# Shaping a minibinder for an Actinomycetes HTH cro/C1-type domain-containing protein

Target sequence: MILLRRLLGDVLRRQRQRQGRTLREVSSSARVSLGYLSEVERGQKEASSELLSSICDALDVRMSELMREVSDELALAELAESAASDAVPAPMRPVLNPLSVTSVTSVPEERVTIKAPTEAVDVVAA

Starting binder sequence: SSAEIDRRFEELERRAEALSGNPEVEALARFALRVGRQLSRTGRIPEDDIRWFLDIMEDMLRRAAQ

In silico complex, binder last:
Amino acid sequence: MILLRRLLGDVLRRQRQRQGRTLREVSSSARVSLGYLSEVERGQKEASSELLSSICDALDVRMSELMREVSDELALAELAESAASDAVPAPMRPVLNPLSVTSVTSVPEERVTIKAPTEAVDVVAA
Amino acid sequence: SSAEIDRRFEELERRAEALSGNPEVEALARFALRVGRQLSRTGRIPEDDIRWFLDIMEDMLRRAAQ
Repeated sequence: MILLRRLLGDVLRRQRQRQGRTLREVSSSARVSLGYLSEVERGQKEASSELLSSICDALDVRMSELMREVSDELALAELAESAASDAVPAPMRPVLNPLSVTSVTSVPEERVTIKAPTEAVDVVAA
Repeated sequence: SSAEIDRRFEELERRAEALSGNPEVEALARFALRVGRQLSRTGRIPEDDIRWFLDIMEDMLRRAAQ
């Protein structure tokens, strides 16, 4: 599950911390409560676009720069989604067995090497 | 619905392409919308979060247009 409000909150916190400013300073400048800004940074609240604009003004950063950082985090999340299905550990040793090349694209070998779900019982559940 | 969300992504992508005076924001918006759209299609982001993301992108595009 990807929580966009968490990504945005992390980006906002990094921008604030990079400037050495406190939650109090930024919330006062943005005219939001300290508690609200704290919740936004922790991903507990979804800042409206207007409120986000006020926070950007207080941080003296462009909204486009902020959204660039958010987009970079989204791109990493997209890669993690793709990688979750294709993360293959490095092969411990090459398989010298040529059997792996036999008839994989044709009719499955009905013998003991069948791994297709259609023979549900022939394949050890794993 | 996901069809409505897809339509909204297409709309904003079109608006980003129409930005003539701000190529930096155009490039960013096209990238962010493409990534956001792909993640939206996975079904792993709540629709409210996607709508919120789209609201932010729309506001950014509006500001960039002047």

The site on this HTH cro/C1-type domain-containing protein includes its N-terminal residues, a loop at E46 and A47, and helical surfaces between S49 and E81. The 66-residue binder lays helix 2 along target S64 to E78, the following loop against target M1 and I2, and helix 3 across target L4, L8, L52 and M67.

All structures and binding effects described here are computed rather than measured. Each design adds substitutions to the template, meaning the best design so far.

## Helix 3 and the neighboring loop

What does D49Q do in binder helix 3? The modelled interface improves greatly. D49 hydrogen-bonds to the backbone of target L4 and forms a salt bridge with target R5, but lies near the like charge of target E46. Neutral Q49 bonds to the backbones of target L4 and R5 and rests against target L3 and L4. Better backbone pairing and less repulsion probably outweigh the lost salt bridge. D49Q enters the template.

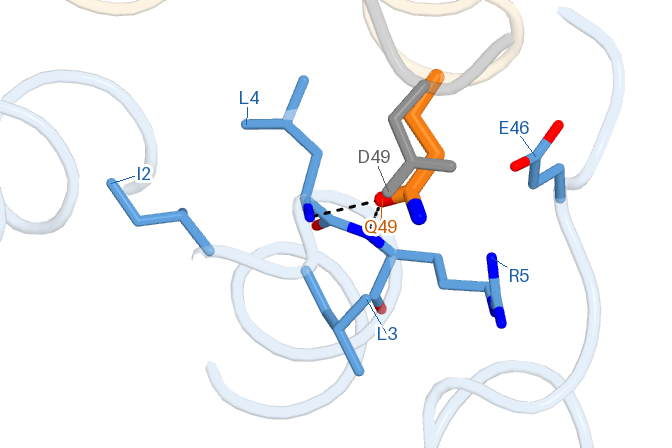
D49Q, with the old side chain in gray, the new one in orange, and target I2, L3, L4, R5 and E46 in blue. The close-ups each come from a single predicted structure, whose polar contacts are dashed; a bond that most other predictions lack is treated as absent in the text.

How does W52R fare, one turn along the helix? It is computed to be unfavorable and is dropped. W52 lies against target L4, R5, L8 and E46 and hydrogen-bonds to the backbone of target A47. R52 keeps no consistent contact, and the binder sits differently. A flexible, charged chain seems a poor substitute for the broad ring.

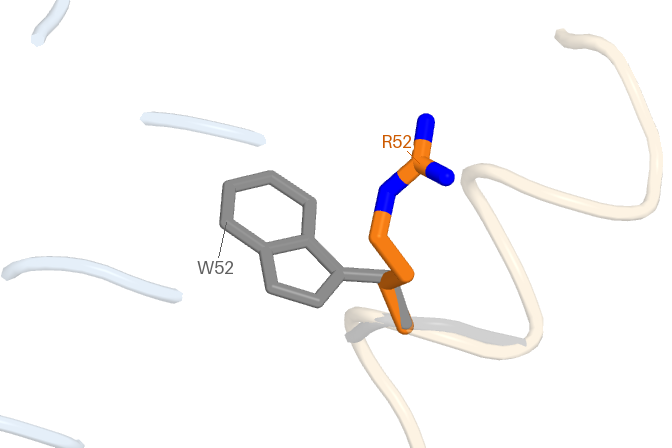
W52R, with the template superimposed on the variant's pose.

What follows from M60F, farther down helix 3? The modelled interface deteriorates sharply, so M60 stays. Both side chains touch target M63, S64 and M67, while contacts shift elsewhere, with binder F53 losing target M67. The contacts do not clearly explain so large an effect, though a rigid ring may fit less easily than methionine.

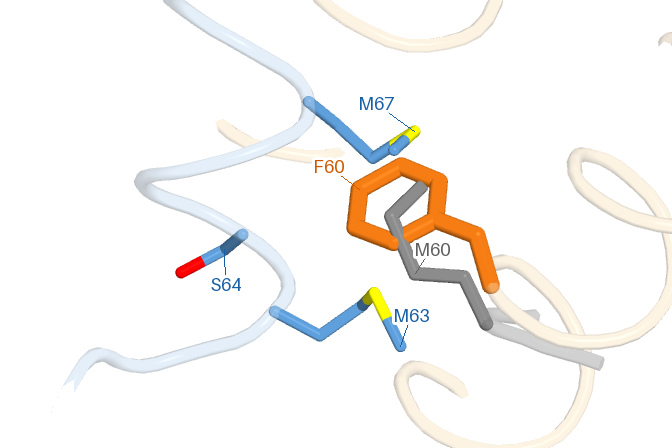
M60F beside target M63, S64 and M67.

What happens with Q49W? It is computed to be strongly unfavorable, and Q49 remains. The binder can no longer be placed reliably, so its new contacts are unknown. A bulky indole probably cannot reproduce glutamine's hydrogen bonds to the backbone of target L4 and R5.

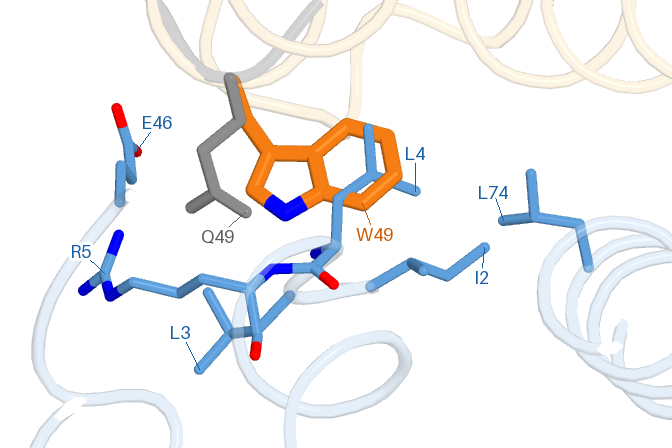
Q49W overlaid on the template's pose, with target I2, L3, L4, R5, E46 and L74.

What comes of V35K/R44Y/D59N, spanning helix 2, the loop and helix 3? The modelled interface deteriorates greatly, leaving no dependable placement, and none is kept. In the template, V35 touches target L74 and A75, R44 forms a salt bridge with target E81, and D59 meets target S49. Putting lysine on a nonpolar patch or removing the loop's charge could each hurt, but the effects cannot be separated.

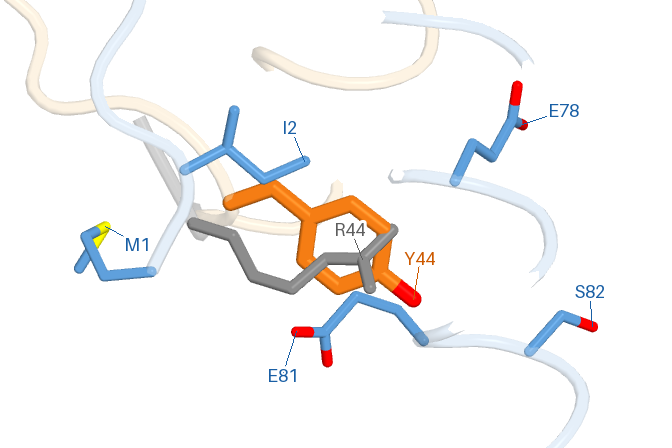
R44Y with target M1, I2, E78, E81 and S82.

Does W52I suit helix 3? It is computed to be highly unfavorable and is discarded. The binder adopts another position, in which I52 has no lasting contact with the target. Isoleucine is hydrophobic, but probably too short to cover the surface around target L4 and L8, and its side chain cannot hydrogen-bond to target A47.

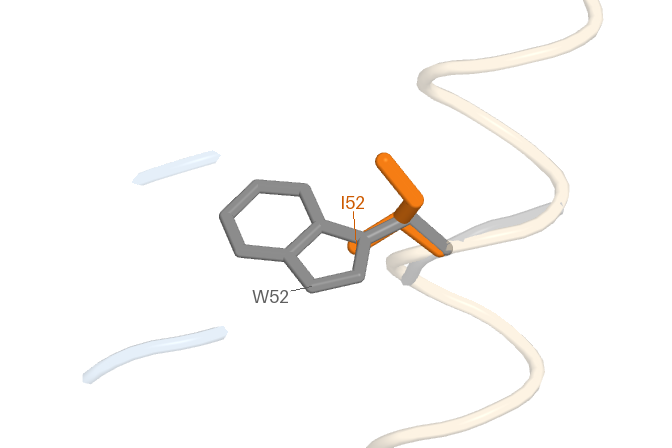
W52I, with the template superimposed on the variant's pose.

And what of W52L? The modelled interface deteriorates severely, so the template keeps W52. With leucine, the binder's location on the target is uncertain. Leucine branches differently from isoleucine but also lacks a ring and a hydrogen-bond donor, suggesting that hydrophobicity alone is insufficient here.

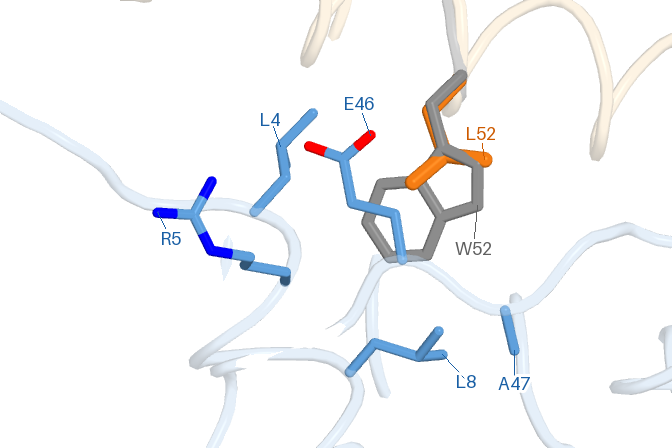
W52L overlaid on the template's pose, with target L4, R5, L8, E46 and A47.

How do the adjacent substitutions W52Y/F53Y compare? The modelled interface is about as good as before, and the template stands. Y52 retains most of tryptophan's partners, including the bond to the backbone of target A47, but loses target L4. Y53 keeps phenylalanine's contacts with target L4, M67 and L74 and adds a hydrogen bond to target S71. At least in this pairing, another aromatic donor appears adequate at position 52.

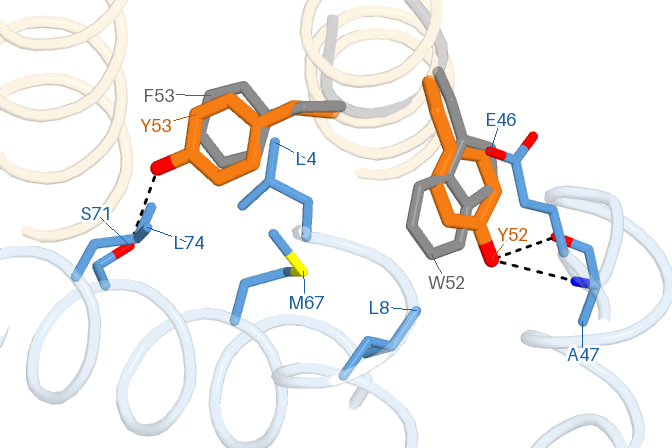
W52Y/F53Y among target L4, L8, E46, A47, M67, S71 and L74.

## Helix 2 and helix 3 across the site

What is the effect of V25H/R63S, one substitution in each helix? The pair is computed to be unfavorable and is left behind. V25 only grazes target S64, as R63 does target S53, and neither replacement holds a contact. Binder L28, V35 and L39 also lose target M67, A75 and I2, respectively, which suggests that helix 2 sits less snugly.

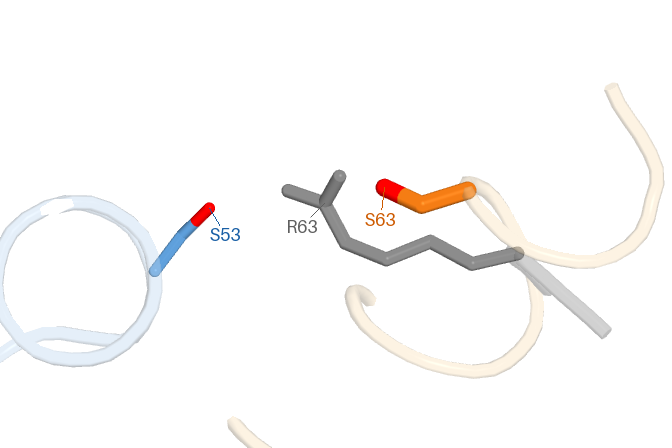
R63S near target S53.

Where does E26R/L28A, in helix 2, lead? The modelled interface improves, and both substitutions join the template. Position 26 has no persistent target partner before or after. L28 touches target S64, M67 and R68, whereas A28 reaches only S64. Contacts alone do not explain the gain. Reduced crowding or altered charge might contribute, but neither substitution is tested alone.

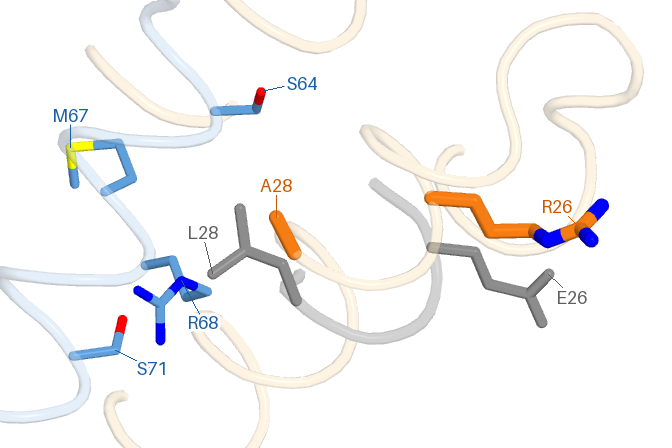
E26R/L28A with target S64, M67, R68 and S71.

Does G36I, later in helix 2, make a difference? It is computed to be roughly neutral and is not adopted. Glycine makes no regular target contact, while I36 reaches target L4 and L74. Binder I45 also gains target L4, but binder F53 loses target M67, so the added bulk may simply redistribute the packing.

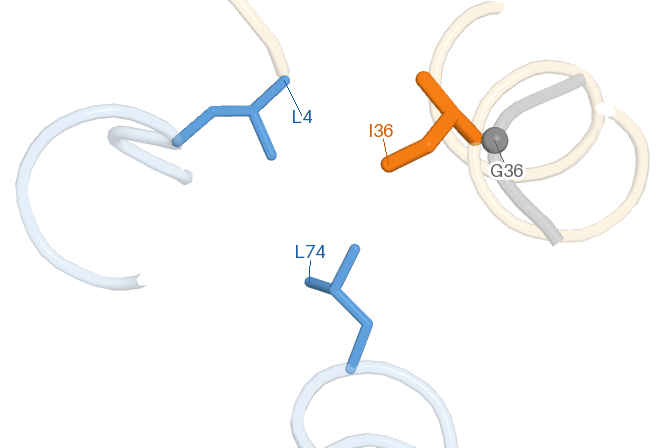
G36I beside target L4 and L74.

How does helix 3 respond to Q49L/D55N/I56M? The modelled interface deteriorates markedly, with no trustworthy arrangement of the complex, and the template stays. There, D55 brushes target S49, and I56 rests on target L52 and M67. Leucine cannot make glutamine's side-chain bonds to the target backbone, an explanation consistent with Q49W, although the other two substitutions may share responsibility.

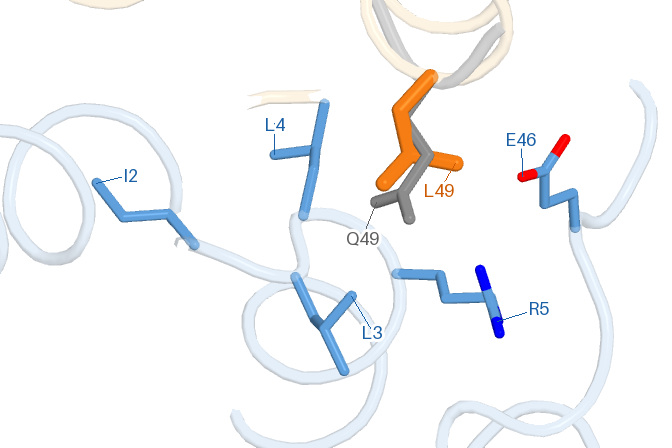
Q49L overlaid on the template's pose, with target I2, L3, L4, R5 and E46.

What about G43P/W52Q, in the loop and helix 3? This design is computed to be very unfavorable and is set aside, its placement unresolved. G43 has no stable target contact, but proline could distort the loop. Glutamine removes the ring that covers target L4 and L8, so the result fits the other nonaromatic replacements of W52 without isolating that cause.

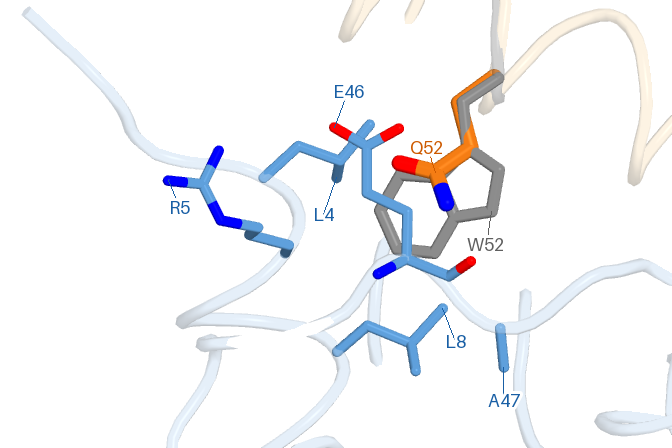
W52Q overlaid on the template's pose, with target L4, R5, L8, E46 and A47.

## The target surface from R62 to D72

What does F31Y do in helix 2? It is computed to be favorable and becomes part of the template. F31 touches target S71. Y31 keeps that contact, reaches target R68 and hydrogen-bonds to target D72. Although binder M60 loses target M67, a ring with a hydroxyl appears better matched to this polar surface.

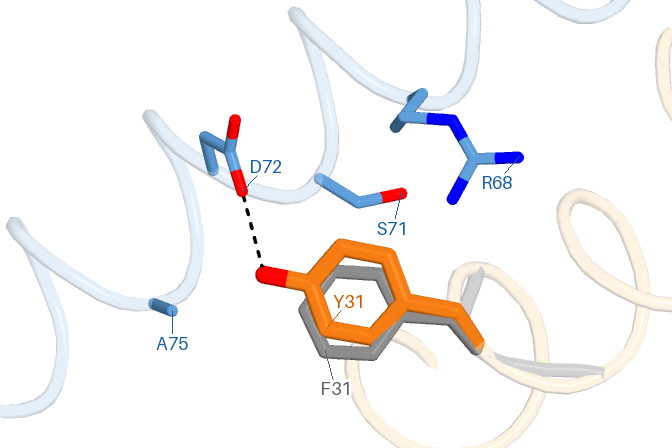
F31Y with target R68, S71, D72 and A75.

How does A32S fare next door? The modelled interface is essentially unchanged in quality, so the template is retained. A32 has only marginal contact with target M67 and S71, whereas S32 hydrogen-bonds to the backbone of the former and also to the latter. Binder L39 loses target L74. The new bonds may only repay the cost of taking a hydroxyl out of water.

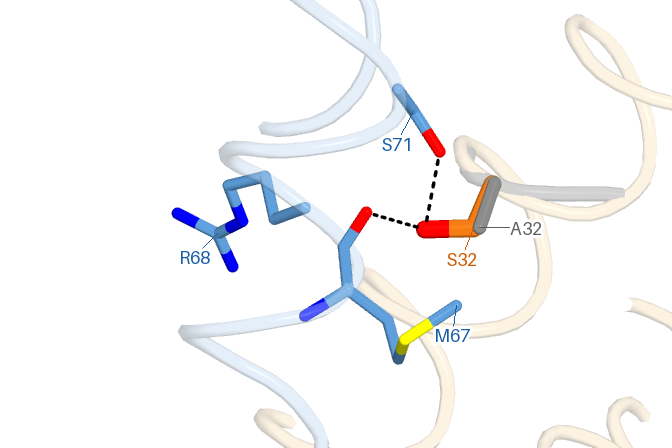
A32S near target M67, R68 and S71, with the template superimposed on the variant's pose.

Does E24T, early in helix 2, matter? It is computed to make little difference and is not carried forward. E24 forms a salt bridge with target R62 and a hydrogen bond with target S64, and T24 maintains neither. These interactions seem to contribute little, perhaps because water competes for them.

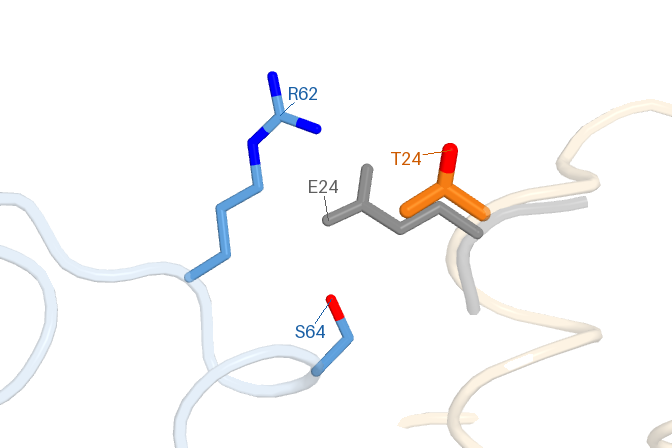
E24T near target R62 and S64.

## The flanks around target E78 and S49

What results from L39R/I56V, in helices 2 and 3? The modelled interface deteriorates steeply, and neither is kept. R39 preserves leucine's contacts with target L74 and E78 and adds salt bridges to target E78 and E81. V56 retains target L52 and M67 and adds S49. However, binder R44 loses its salt bridge to target E78, and binder R44 and I45 both lose packing against target I2. The new arginine may compete with the loop, though valine could also contribute.

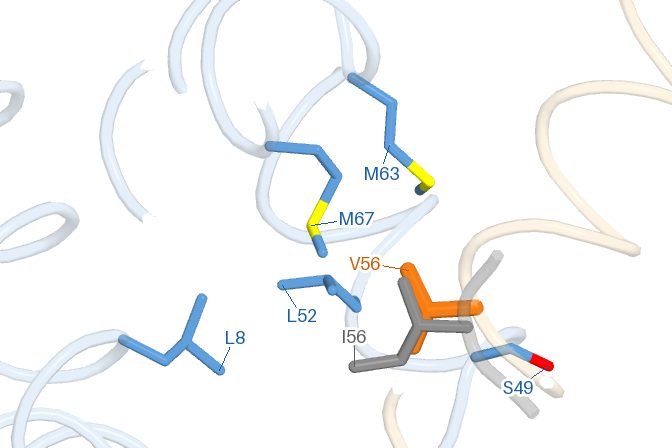
I56V among target L8, S49, L52, M63 and M67.

How does helix 2 take Y31F/L39F? The pair is computed to be unfavorable, and the template stands. F31 touches target R68, S71 and D72 but cannot make tyrosine's hydrogen bond. F39 adds target I2 to leucine's partners, while binder R44 loses its salt bridge to target E78. Given the earlier F31Y result, the missing hydroxyl is a likely cause, and the role of L39F remains unclear.

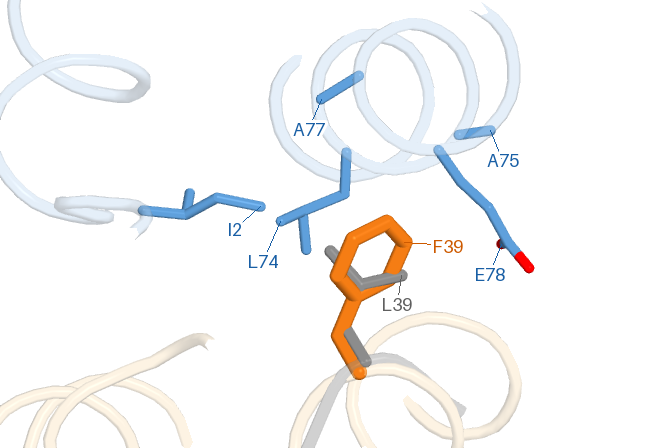
L39F with target I2, L74, A75, A77 and E78.

What does A32S/L39A/D59F do across the two helices? The modelled interface improves, and all three are kept. S32 again bonds to target M67 and S71, and the smaller A39 still touches target L74 and E78. Nearby, binder T42 gains a hydrogen bond to target E78. Where D59 meets only target S49, F59 spreads over target S49, E50, S53 and M63. Since A32S alone is neutral, the gain plausibly involves broader packing at 59, less bulk at 39, or the combination.

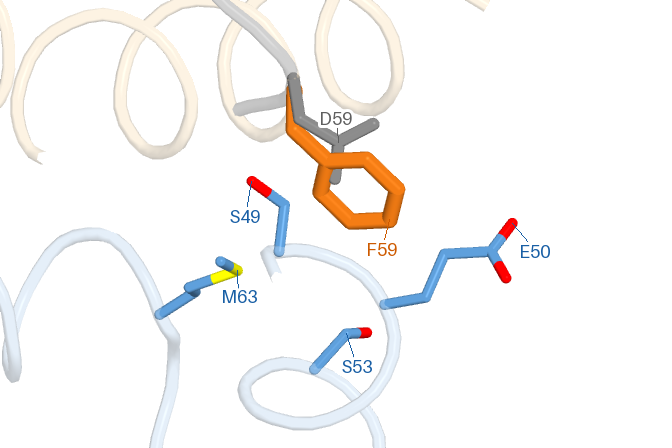
D59F against target S49, E50, S53 and M63.

## The whole interface

This last design is the best overall. It carries E26R/L28A/F31Y/A32S/L39A/D49Q/D59F, and its interface is confidently modelled and computed to be far more favorable than the starting one.

Final binder sequence: SSAEIDRRFEELERRAEALSGNPEVRAAARYSLRVGRQASRTGRIPEDQIRWFLDIMEFMLRRAAQ

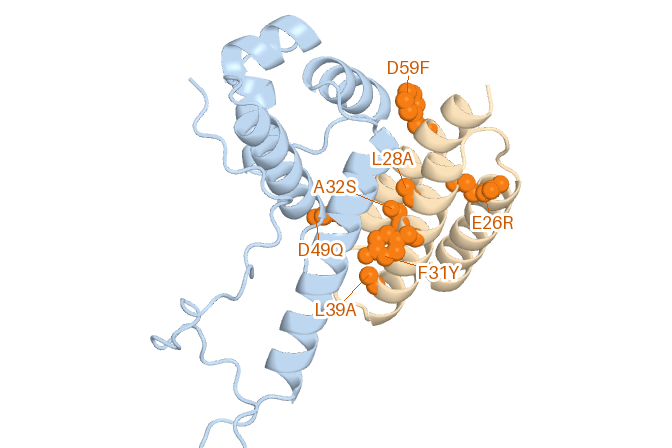
The final complex, with the target in pale blue, the binder in pale orange, and side chains that differ from the start as orange spheres.

The predictions favor a binder that engages the target's backbone from helix 3. Position 49 is best served by neutral glutamine, bonding to target L4 and R5. Position 52 calls for an aromatic ring that can also donate a hydrogen bond to target A47: tryptophan, or tyrosine when accompanied by F53Y. Binder F53, I56 and M60 provide nonpolar packing across target L4, L52, M63 and M67, with methionine preferred to phenylalanine at 60.

On helix 2, the predictions favor tyrosine at 31, facing target D72. Alanines at 28 and 39, like phenylalanine at 59 in helix 3, belong to favorable designs, though each is supported only in combination. The best design also keeps nonpolar V35 against target L74, and loop residues R44 and I45 against target I2.

The models argue against nonaromatic residues at 52, large nonpolar residues at 49 and, more tentatively, substitutions that disturb the loop. Extra contacts alone are a poor guide, since added packing at 36 and added hydrogen bonds at 32 each leave predicted binding about the same.